Shaping a minibinder against a glycogen branching enzyme

The surface our binder covers is a patch of strands and loops on a glycogen branching enzyme from Syntrophaceae bacterium PtaU1.Bin231, possibly a single domain of the protein. It offers tryptophan rings, a tyrosine in a glycine-rich turn, and stretches of exposed backbone. We approach it with a helical minibinder of 89 residues. All the structures and binding effects here are computed rather than measured, so they may be mistaken.

The target sequence: MKRIEEKSRRRVTFSCPAPVAKEVFVAGTFNGWDPRKDPMKKQPSGWKAVKYLPPGVHEYRFVVDGIWVDDPACRIRRPNPYGGENCVLQL

The starting binder: NKTKAEKAVETAEEFLDKAEKLAKGISKRHQEKIERRIEHAKEDKEHPLIAASMLVSRLIKLAEKEGNEELKKAFEELLDEILEVMKSQ

Co-folded model of the target and the binder:
Amino acid sequence: MKRIEEKSRRRVTFSCPAPVAKEVFVAGTFNGWDPRKDPMKKQPSGWKAVKYLPPGVHEYRFVVDGIWVDDPACRIRRPNPYGGENCVLQL
Amino acid sequence: NKTKAEKAVETAEEFLDKAEKLAKGISKRHQEKIERRIEHAKEDKEHPLIAASMLVSRLIKLAEKEGNEELKKAFEELLDEILEVMKSQ
């Protein structure tokens, strides 16, 4: 039985420091792993994106100039069957 | 007539076949792992082109770690092809 408060969206800020990248995207369970749906915005401190996500477990990676990479700052990770790891975000 | 999903699977398999041939240039110690990962990517019917792009991204990293710049560039070109196909779908 789902509680309604568990579906309230939370504001999540993604940060990717890729200072020499030309474009960066965030992709994960929340956008169907689409590597071009959610562009990040270049900031002086790196790349950032804000998304509003429902409670629960989400997985994500960054796409840096087309190359899939994990978030170096994430602490919870799950192995990716194609190599590397997915970053886990619990909300 | 093939569906859009069936075309994506076939296209991803073509990319993965190219990746497999190129991957023979990676050190022998990685070959069993690479073969398993390619097999997993070929079996992904839900997101076949995404799976291929993730696999090739990993192969780029392996070629980089081995200092094989020619192979790294070949994988980067292959990844660019995958991403271009994804943009048209």
């Amino acid at each position: 039985m789902k509680r309604i408060e568990e579906k309230s969206r939370r504001r999540v800020t993604f940060s990717c420091p890729a200072p020499v990248a030309k474009e960066v995207f965030v992709a994960g369970t929340f956008n169907g792993w689409d590597p071009r749906k959610d562009p990040m915005k270049k900031q002086p401190s790196g790349w950032k994106a804000v998304k509003y996500l429902p409670p629960g477990v989400h997985e994500y990676r960054f796409v840096v100039d087309g190359i899939w990479v994990d978030d170096p700052a994430c602490r919870i990770r799950r192995p990716n069957p194609y190599g590397g790891e997915n970053c886990v975000l619990q909300l | 007539n093939k569906t859009k999903a069936e075309k994506a699977v076939e296209t991803a398999e073509e990319f993965l076949d190219k990746a497999e041939k190129l991957a023979k240039g990676i050190s022998k110690r990685h070959q069993e792992k690479i073969e398993r990962r390619i097999e997993h990517a070929k079996e992904d019917k839900e997101h076949p082109l995404i799976a291929a792009s993730m696999l090739v991204s990993r192969l780029i990293k392996l070629a980089e770690k081995e200092g094989n710049e020619e192979l790294k560039k070949a994988f980067e070109e292959l990844l660019d092809e995958i991403l271009e196909v994804m943009k048209s779908q």

At the outset, the binder's second helix lies against the target's Tyr82, and Asp44, in the binder's next loop, hydrogen-bonds to that tyrosine. The third helix crosses the target's Trp33 and Trp68, while the fourth reaches its Pro35, Arg36, Gly66 and Ile67. Every substitution is made in the binder, and each mutant is compared with the baseline, meaning the best design up to that point.

1. We begin with Arg37Asn, in the second helix, which is predicted to boost binding greatly. The arginine rests against the target's Tyr82 and Gly83. Asparagine stays with Tyr82 and adds a hydrogen bond to the backbone of the target's Pro81, while the binder's Arg58 gains one to the backbone of Gly83. A short amide probably suits this turn because it can reach the main chain without having to order a long, flexible arm. This mutant becomes the baseline.

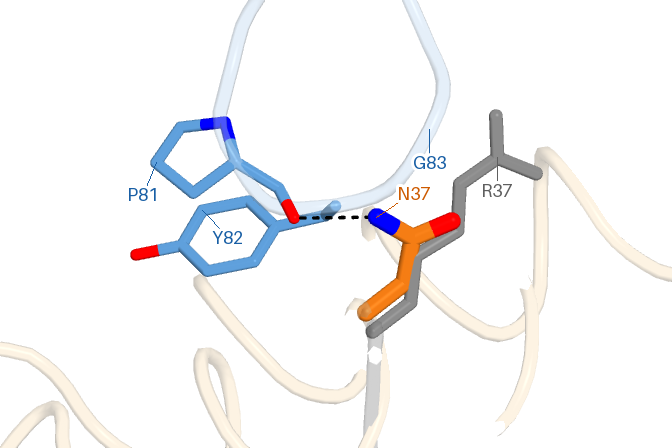
Arg37Asn beside the target's Pro81, Tyr82 and Gly83, with the old side chain in gray, the new one in orange and target residues in blue. Only one of the repeated predictions is pictured each time, with dashes for its possible hydrogen bonds; a bond that most other predictions lack is treated as absent in the text.

2. Leu79Phe, in the fourth helix, is predicted to weaken binding sharply. Leucine sits against the target's Ile67, and with phenylalanine the binder has no reliably modelled position. Both side chains are hydrophobic, so the likely problem is fitting a larger, rigid ring into that space. We keep leucine.

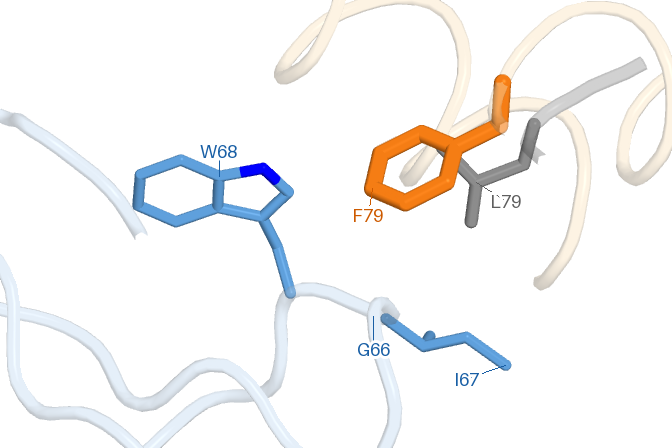
Leu79Phe with the target's Gly66, Ile67 and Trp68.

3. With Ile50Ala, in the third helix, the design is predicted to bind much worse. Isoleucine nestles among the target's Trp33, Pro35 and Trp68, whereas alanine only grazes the tryptophans. The binder's His47 picks up a hydrogen bond to the backbone of the target's Gly32, but that apparently cannot repay the lost hydrophobic cover. Isoleucine stays.

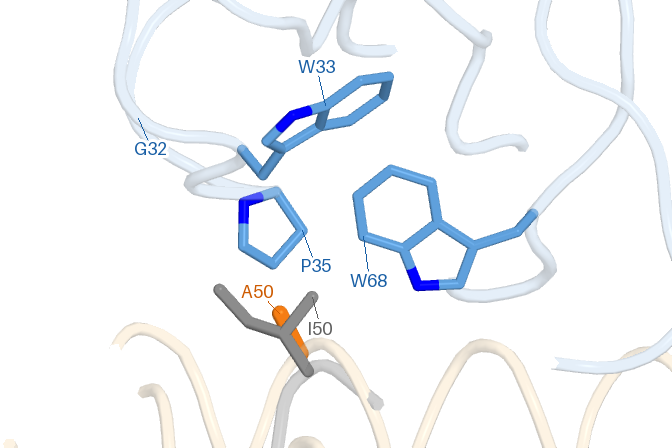
Ile50Ala among the target's Gly32, Trp33, Pro35 and Trp68.

4. Further along that helix, Ser57Ala is predicted to diminish binding severely. Serine lies against the target's Trp68 and hydrogen-bonds to its backbone. The alanine mutant cannot be placed on the target with confidence, so we have no new contacts to inspect. Since alanine is serine minus the hydroxyl, that hydrogen bond is the natural suspect, and we retain serine.

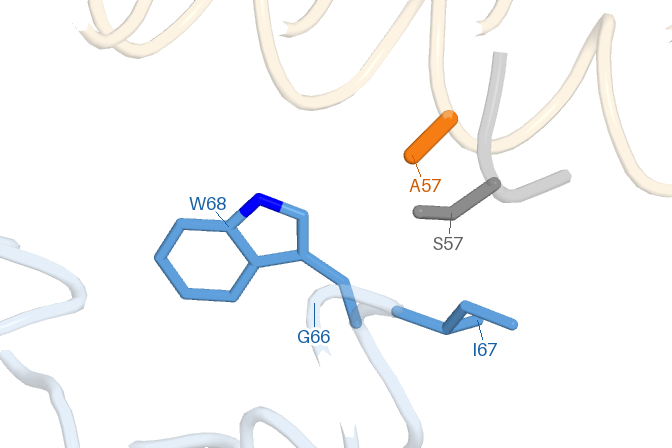
Ser57Ala next to the target's Gly66, Ile67 and Trp68.

5. At the same position, Ser57Gly is also predicted to bind far worse. Glycine makes no consistent contact with the target. The binder's Asn37 and His40 lose their hydrogen bonds to the target's Pro81, and its Ile60 leaves the target's Ile67, although its Met86 gains a backbone hydrogen bond to the target's Arg36. Glycine may loosen the helix, but the simplest explanation covering both replacements is the missing hydroxyl. The baseline stands.

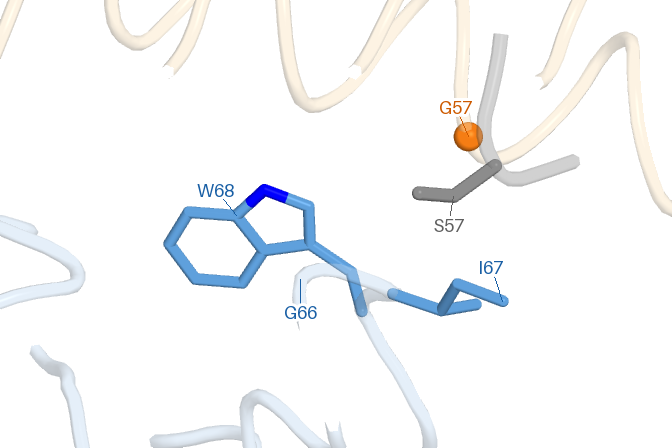
Ser57Gly with Gly66, Ile67 and Trp68 of the target.

6. Back on the second helix, His40Met leaves predicted binding about the same. Histidine packs against the target's Pro81 and Tyr82 and hydrogen-bonds to the Pro81 backbone. Methionine preserves the packing without the bond. Elsewhere in the binder, Asp44 settles against Tyr82 and Arg58 loses its bond to the target's Gly83. Packing may be enough at this position, but the substitution is not carried forward.

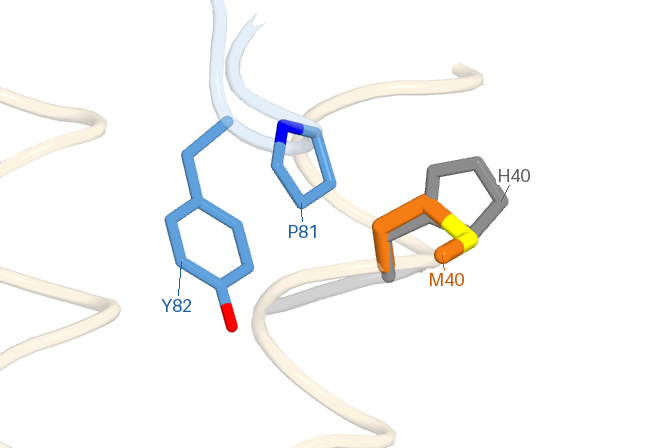
His40Met alongside the target's Pro81 and Tyr82.

7. Met54Leu, in the middle of the third helix, is predicted to weaken binding drastically. Methionine spans the target's Trp33, Trp68 and Tyr82, while the leucine mutant yields no dependable arrangement of the complex. The exchange looks conservative, yet leucine is branched and has less reach. A slender, flexible chain may be what fits between these rings, and methionine remains.

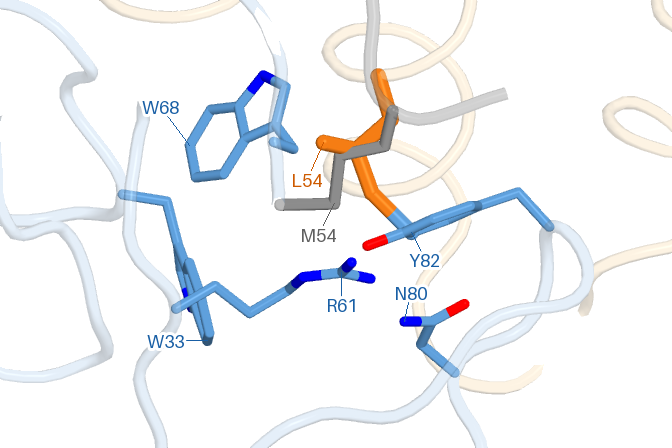
Met54Leu amid the target's Trp33, Arg61, Trp68, Asn80 and Tyr82.

8. Together, Asn37Asp and Ala51Gln are predicted to diminish binding greatly. In the baseline both positions touch the target's Tyr82, and the mutant has no trustworthy placement. Aspartate normally cannot donate a hydrogen bond to a backbone carbonyl such as that of Pro81, and glutamine may crowd the tyrosine where a small alanine fits. We cannot tell which matters more, and we keep neither.

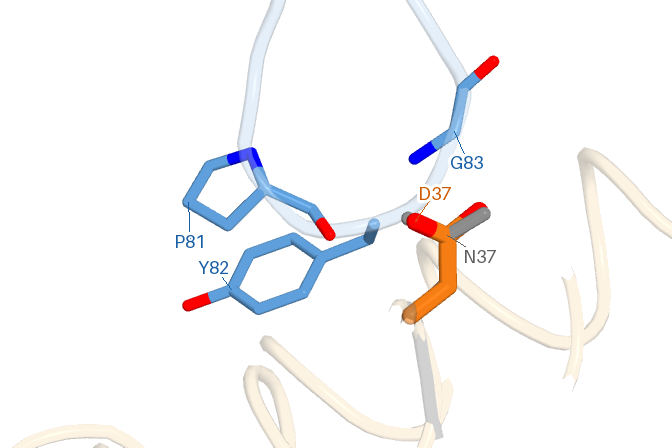
Asn37Asp near the target's Pro81, Tyr82 and Gly83, with the mutant laid onto the earlier design's pose.

9. The Ser53Ile mutant, altered in the third helix, is predicted to bind much worse. Serine hydrogen-bonds to the target's Trp68. Isoleucine instead packs against Trp33 and Trp68, and the whole binder shifts. Its Ser57 gains a hydrogen bond to Trp68, and its Leu79 meets the target's Pro35 and Arg36. Meanwhile its Asn37 lets go of Pro81 and Tyr82, and its Asp44 loses the bond to Tyr82. Extra bulk at one end of the site seems to pull the binder away from the other, so serine stays.

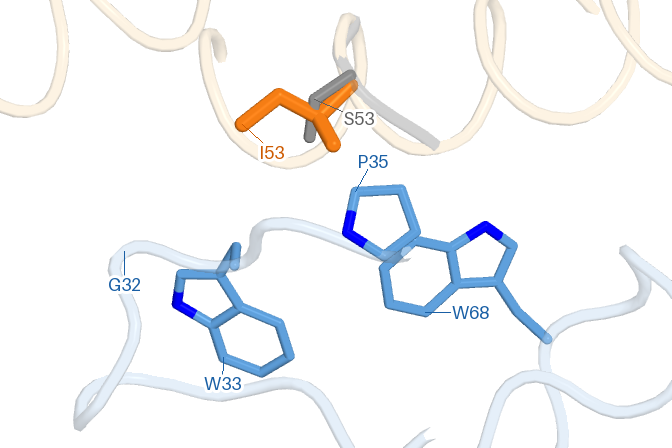
Ser53Ile with the target's Gly32, Trp33, Pro35 and Trp68, the old binder laid onto the new pose.

10. Asn37Met is predicted to weaken binding substantially. Methionine lies against the target's Tyr82 and Gly83, much as the original arginine does, but gives up asparagine's hydrogen bond to the Pro81 backbone. The binder's His40 loses its bond there too. Nonpolar contact appears to be a poor trade at this position, and the baseline is unchanged.

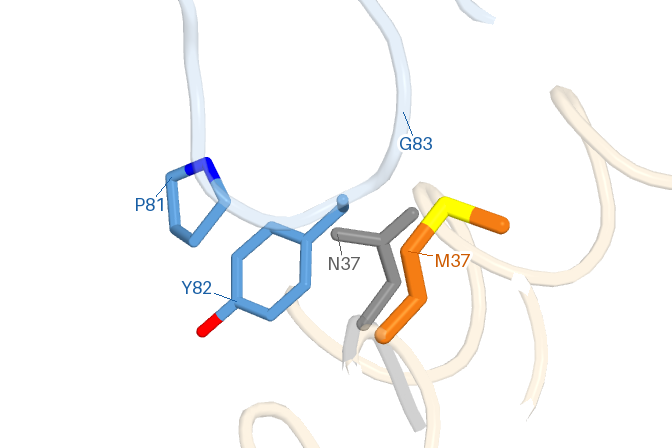
Asn37Met beside Pro81, Tyr82 and Gly83 of the target.

11. For Asn37Phe, the prediction is again much weaker binding. The ring also packs against the target's Tyr82 and Gly83 and cannot hydrogen-bond to Pro81, but this time the binder's other contacts hold. Arginine, methionine and phenylalanine thus share a contact pattern, which suggests that asparagine's advantage comes from its compact size and its backbone bond. We keep it.

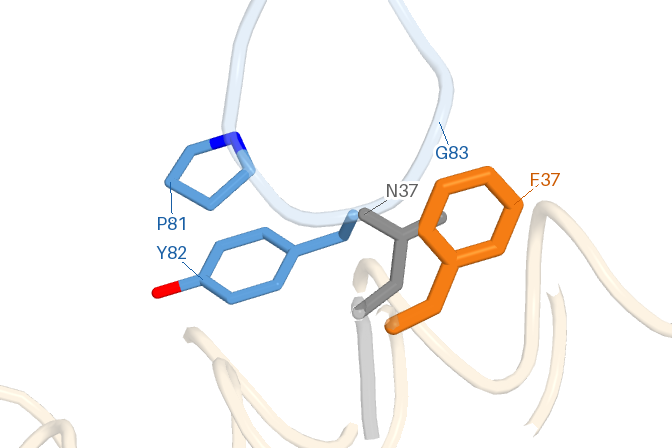
Asn37Phe at the target's Pro81, Tyr82 and Gly83.

12. His40Asn and Leu83Asn, made together, are predicted to strengthen binding. Asn40 does what histidine does, hydrogen-bonding to the backbone of the target's Pro81 and packing against Pro81 and Tyr82. On the fourth helix, Asn83 replaces leucine's simple contact with the target's Gly66 with a hydrogen bond to its backbone, while the binder's Ile60 comes away from Ile67. Glycine leaves its main chain accessible, so an amide is a plausible partner, but neither substitution is tested alone and the credit belongs to the pair. Both enter the new baseline.

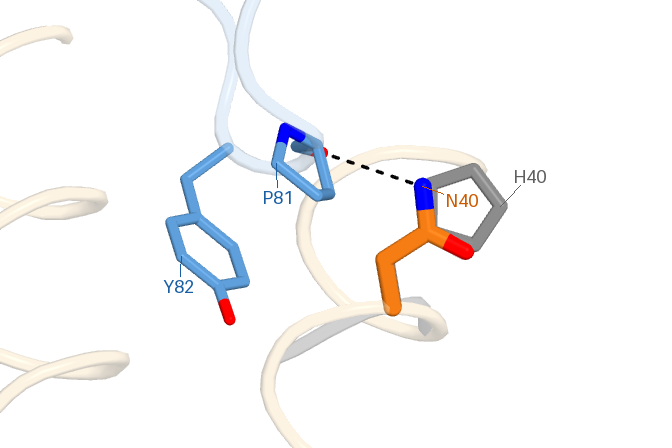
His40Asn against the target's Pro81 and Tyr82.

13. Arg58Ser, in the third helix, makes little difference to predicted binding. Arginine touches the target's Gly83 and hydrogen-bonds to its backbone. Serine still touches Gly83 but bonds to the backbone of the target's Tyr82 instead. One polar link seems to stand in for another, with no evident need for the positive charge. We continue with arginine.

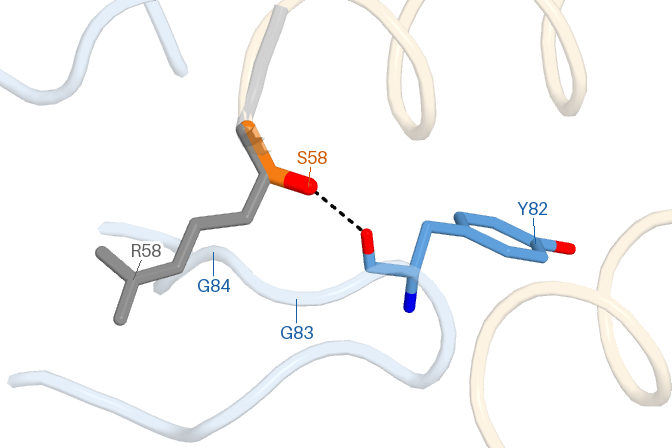
Arg58Ser near the target's Tyr82, Gly83 and Gly84.

14. On the same helix, Leu55Phe is predicted to bind about as well as the baseline. Leucine rests on the target's Tyr82, which the larger ring only brushes. The binder's Asp44 gains packing against Tyr82, while its Ile50 loses contact with Trp68 and its Arg58 loses the bond to Gly83. The contacts do not explain why this comes out even. Leucine is retained.

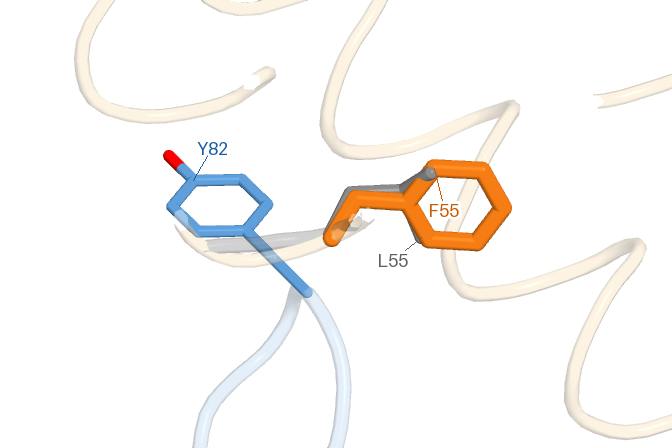
Leu55Phe next to the target's Tyr82.

15. Combining Met54Gln with Leu55Phe leaves predicted binding essentially unchanged. Glutamine keeps methionine's packing against the target's Trp68 and Tyr82, gives up Trp33, and hydrogen-bonds to the target's Arg61. Phe55 again just skims Tyr82, and the binder's Asn40 slips off that ring. Because Leu55Phe alone is neutral, glutamine appears to be tolerated at position 54 where leucine is not, perhaps because it shares methionine's long, slim shape. Neither substitution is adopted.

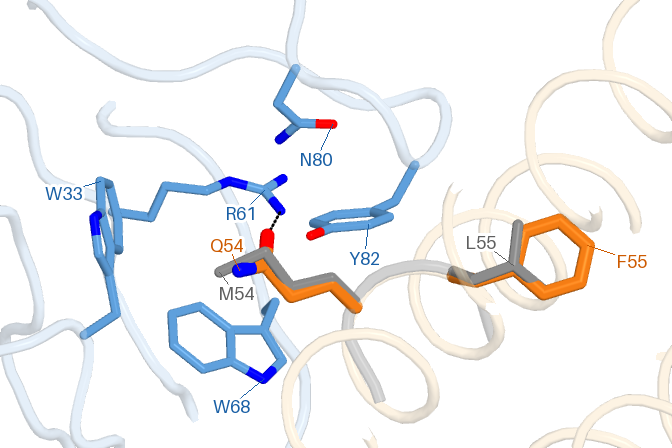
Met54Gln and Leu55Phe with the target's Trp33, Arg61, Trp68, Asn80 and Tyr82.

16. His47Ser, in the loop before the third helix, has no appreciable effect on predicted binding. Histidine has only a glancing contact with the target's Gly32, and serine has no lasting contact at all. There is probably little to lose at this edge of the interface, and the baseline stays.

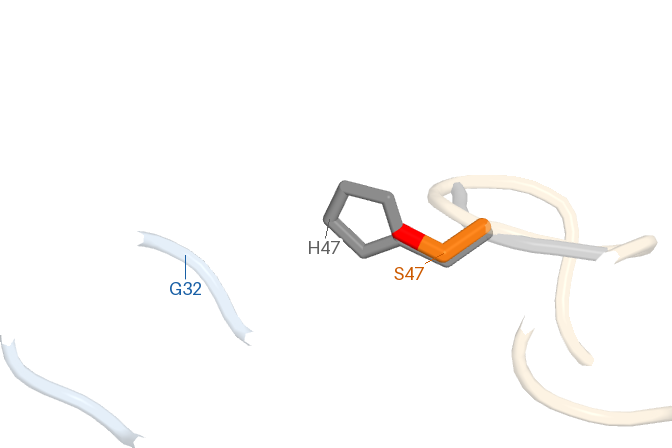
His47Ser near the target's Gly32.

17. The pair His47Tyr and Met86Ile is predicted to bind much like the baseline. Tyrosine makes fuller contact with the target's Gly32 than histidine does, and on the fourth helix isoleucine takes over methionine's packing against the target's Pro35. Both positions appear accommodating, although opposing effects could cancel. Neither change is kept.

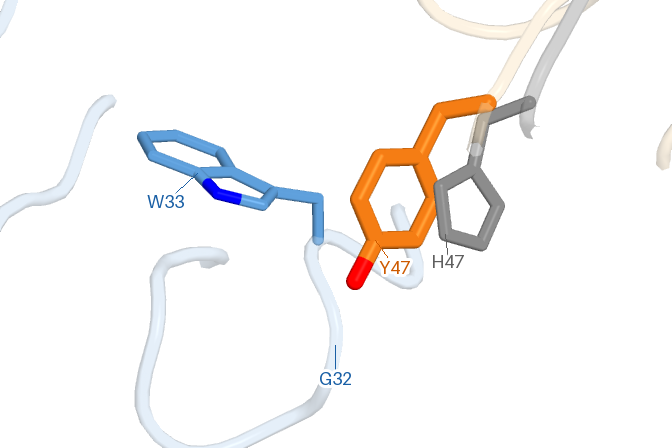
His47Tyr beside the target's Gly32 and Trp33.

The best design overall is mutant 12, carrying Arg37Asn, His40Asn and Leu83Asn. It has a confidently modelled interface and is predicted to bind far better than the starting binder.

Its sequence: NKTKAEKAVETAEEFLDKAEKLAKGISKRHQEKIERNIENAKEDKEHPLIAASMLVSRLIKLAEKEGNEELKKAFEELLDEINEVMKSQ

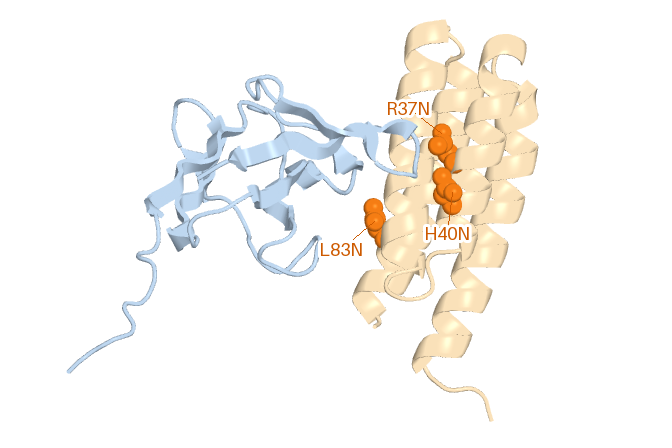
The whole final complex, with the target in pale blue, the binder in pale orange and the side chains that differ from the start as orange spheres.

So what does this target want from a binder? The predictions favor small polar side chains facing its exposed backbone: Asn37 toward the target's Pro81, Ser57 toward its Trp68 and, as a pair, Asn40 and Asn83 toward its Pro81 and Gly66. Against the target's rings they favor a full-sized hydrophobe at binder position 50, a small hydrogen-bonding serine at 53, and a long, slim methionine or possibly glutamine at 54. Leucine at 79 suits the target's Ile67. Binder positions 40, 47, 55, 58 and probably 86 allow more freedom.

The predictions argue against bulk at binder positions 37, 53 and 79, trimming Ile50 to alanine, leucine at 54, removing the hydroxyl at 57, and combining Asp37 with Gln51. On this surface, they favor a side chain's shape and a well-placed hydrogen bond over added hydrophobic size.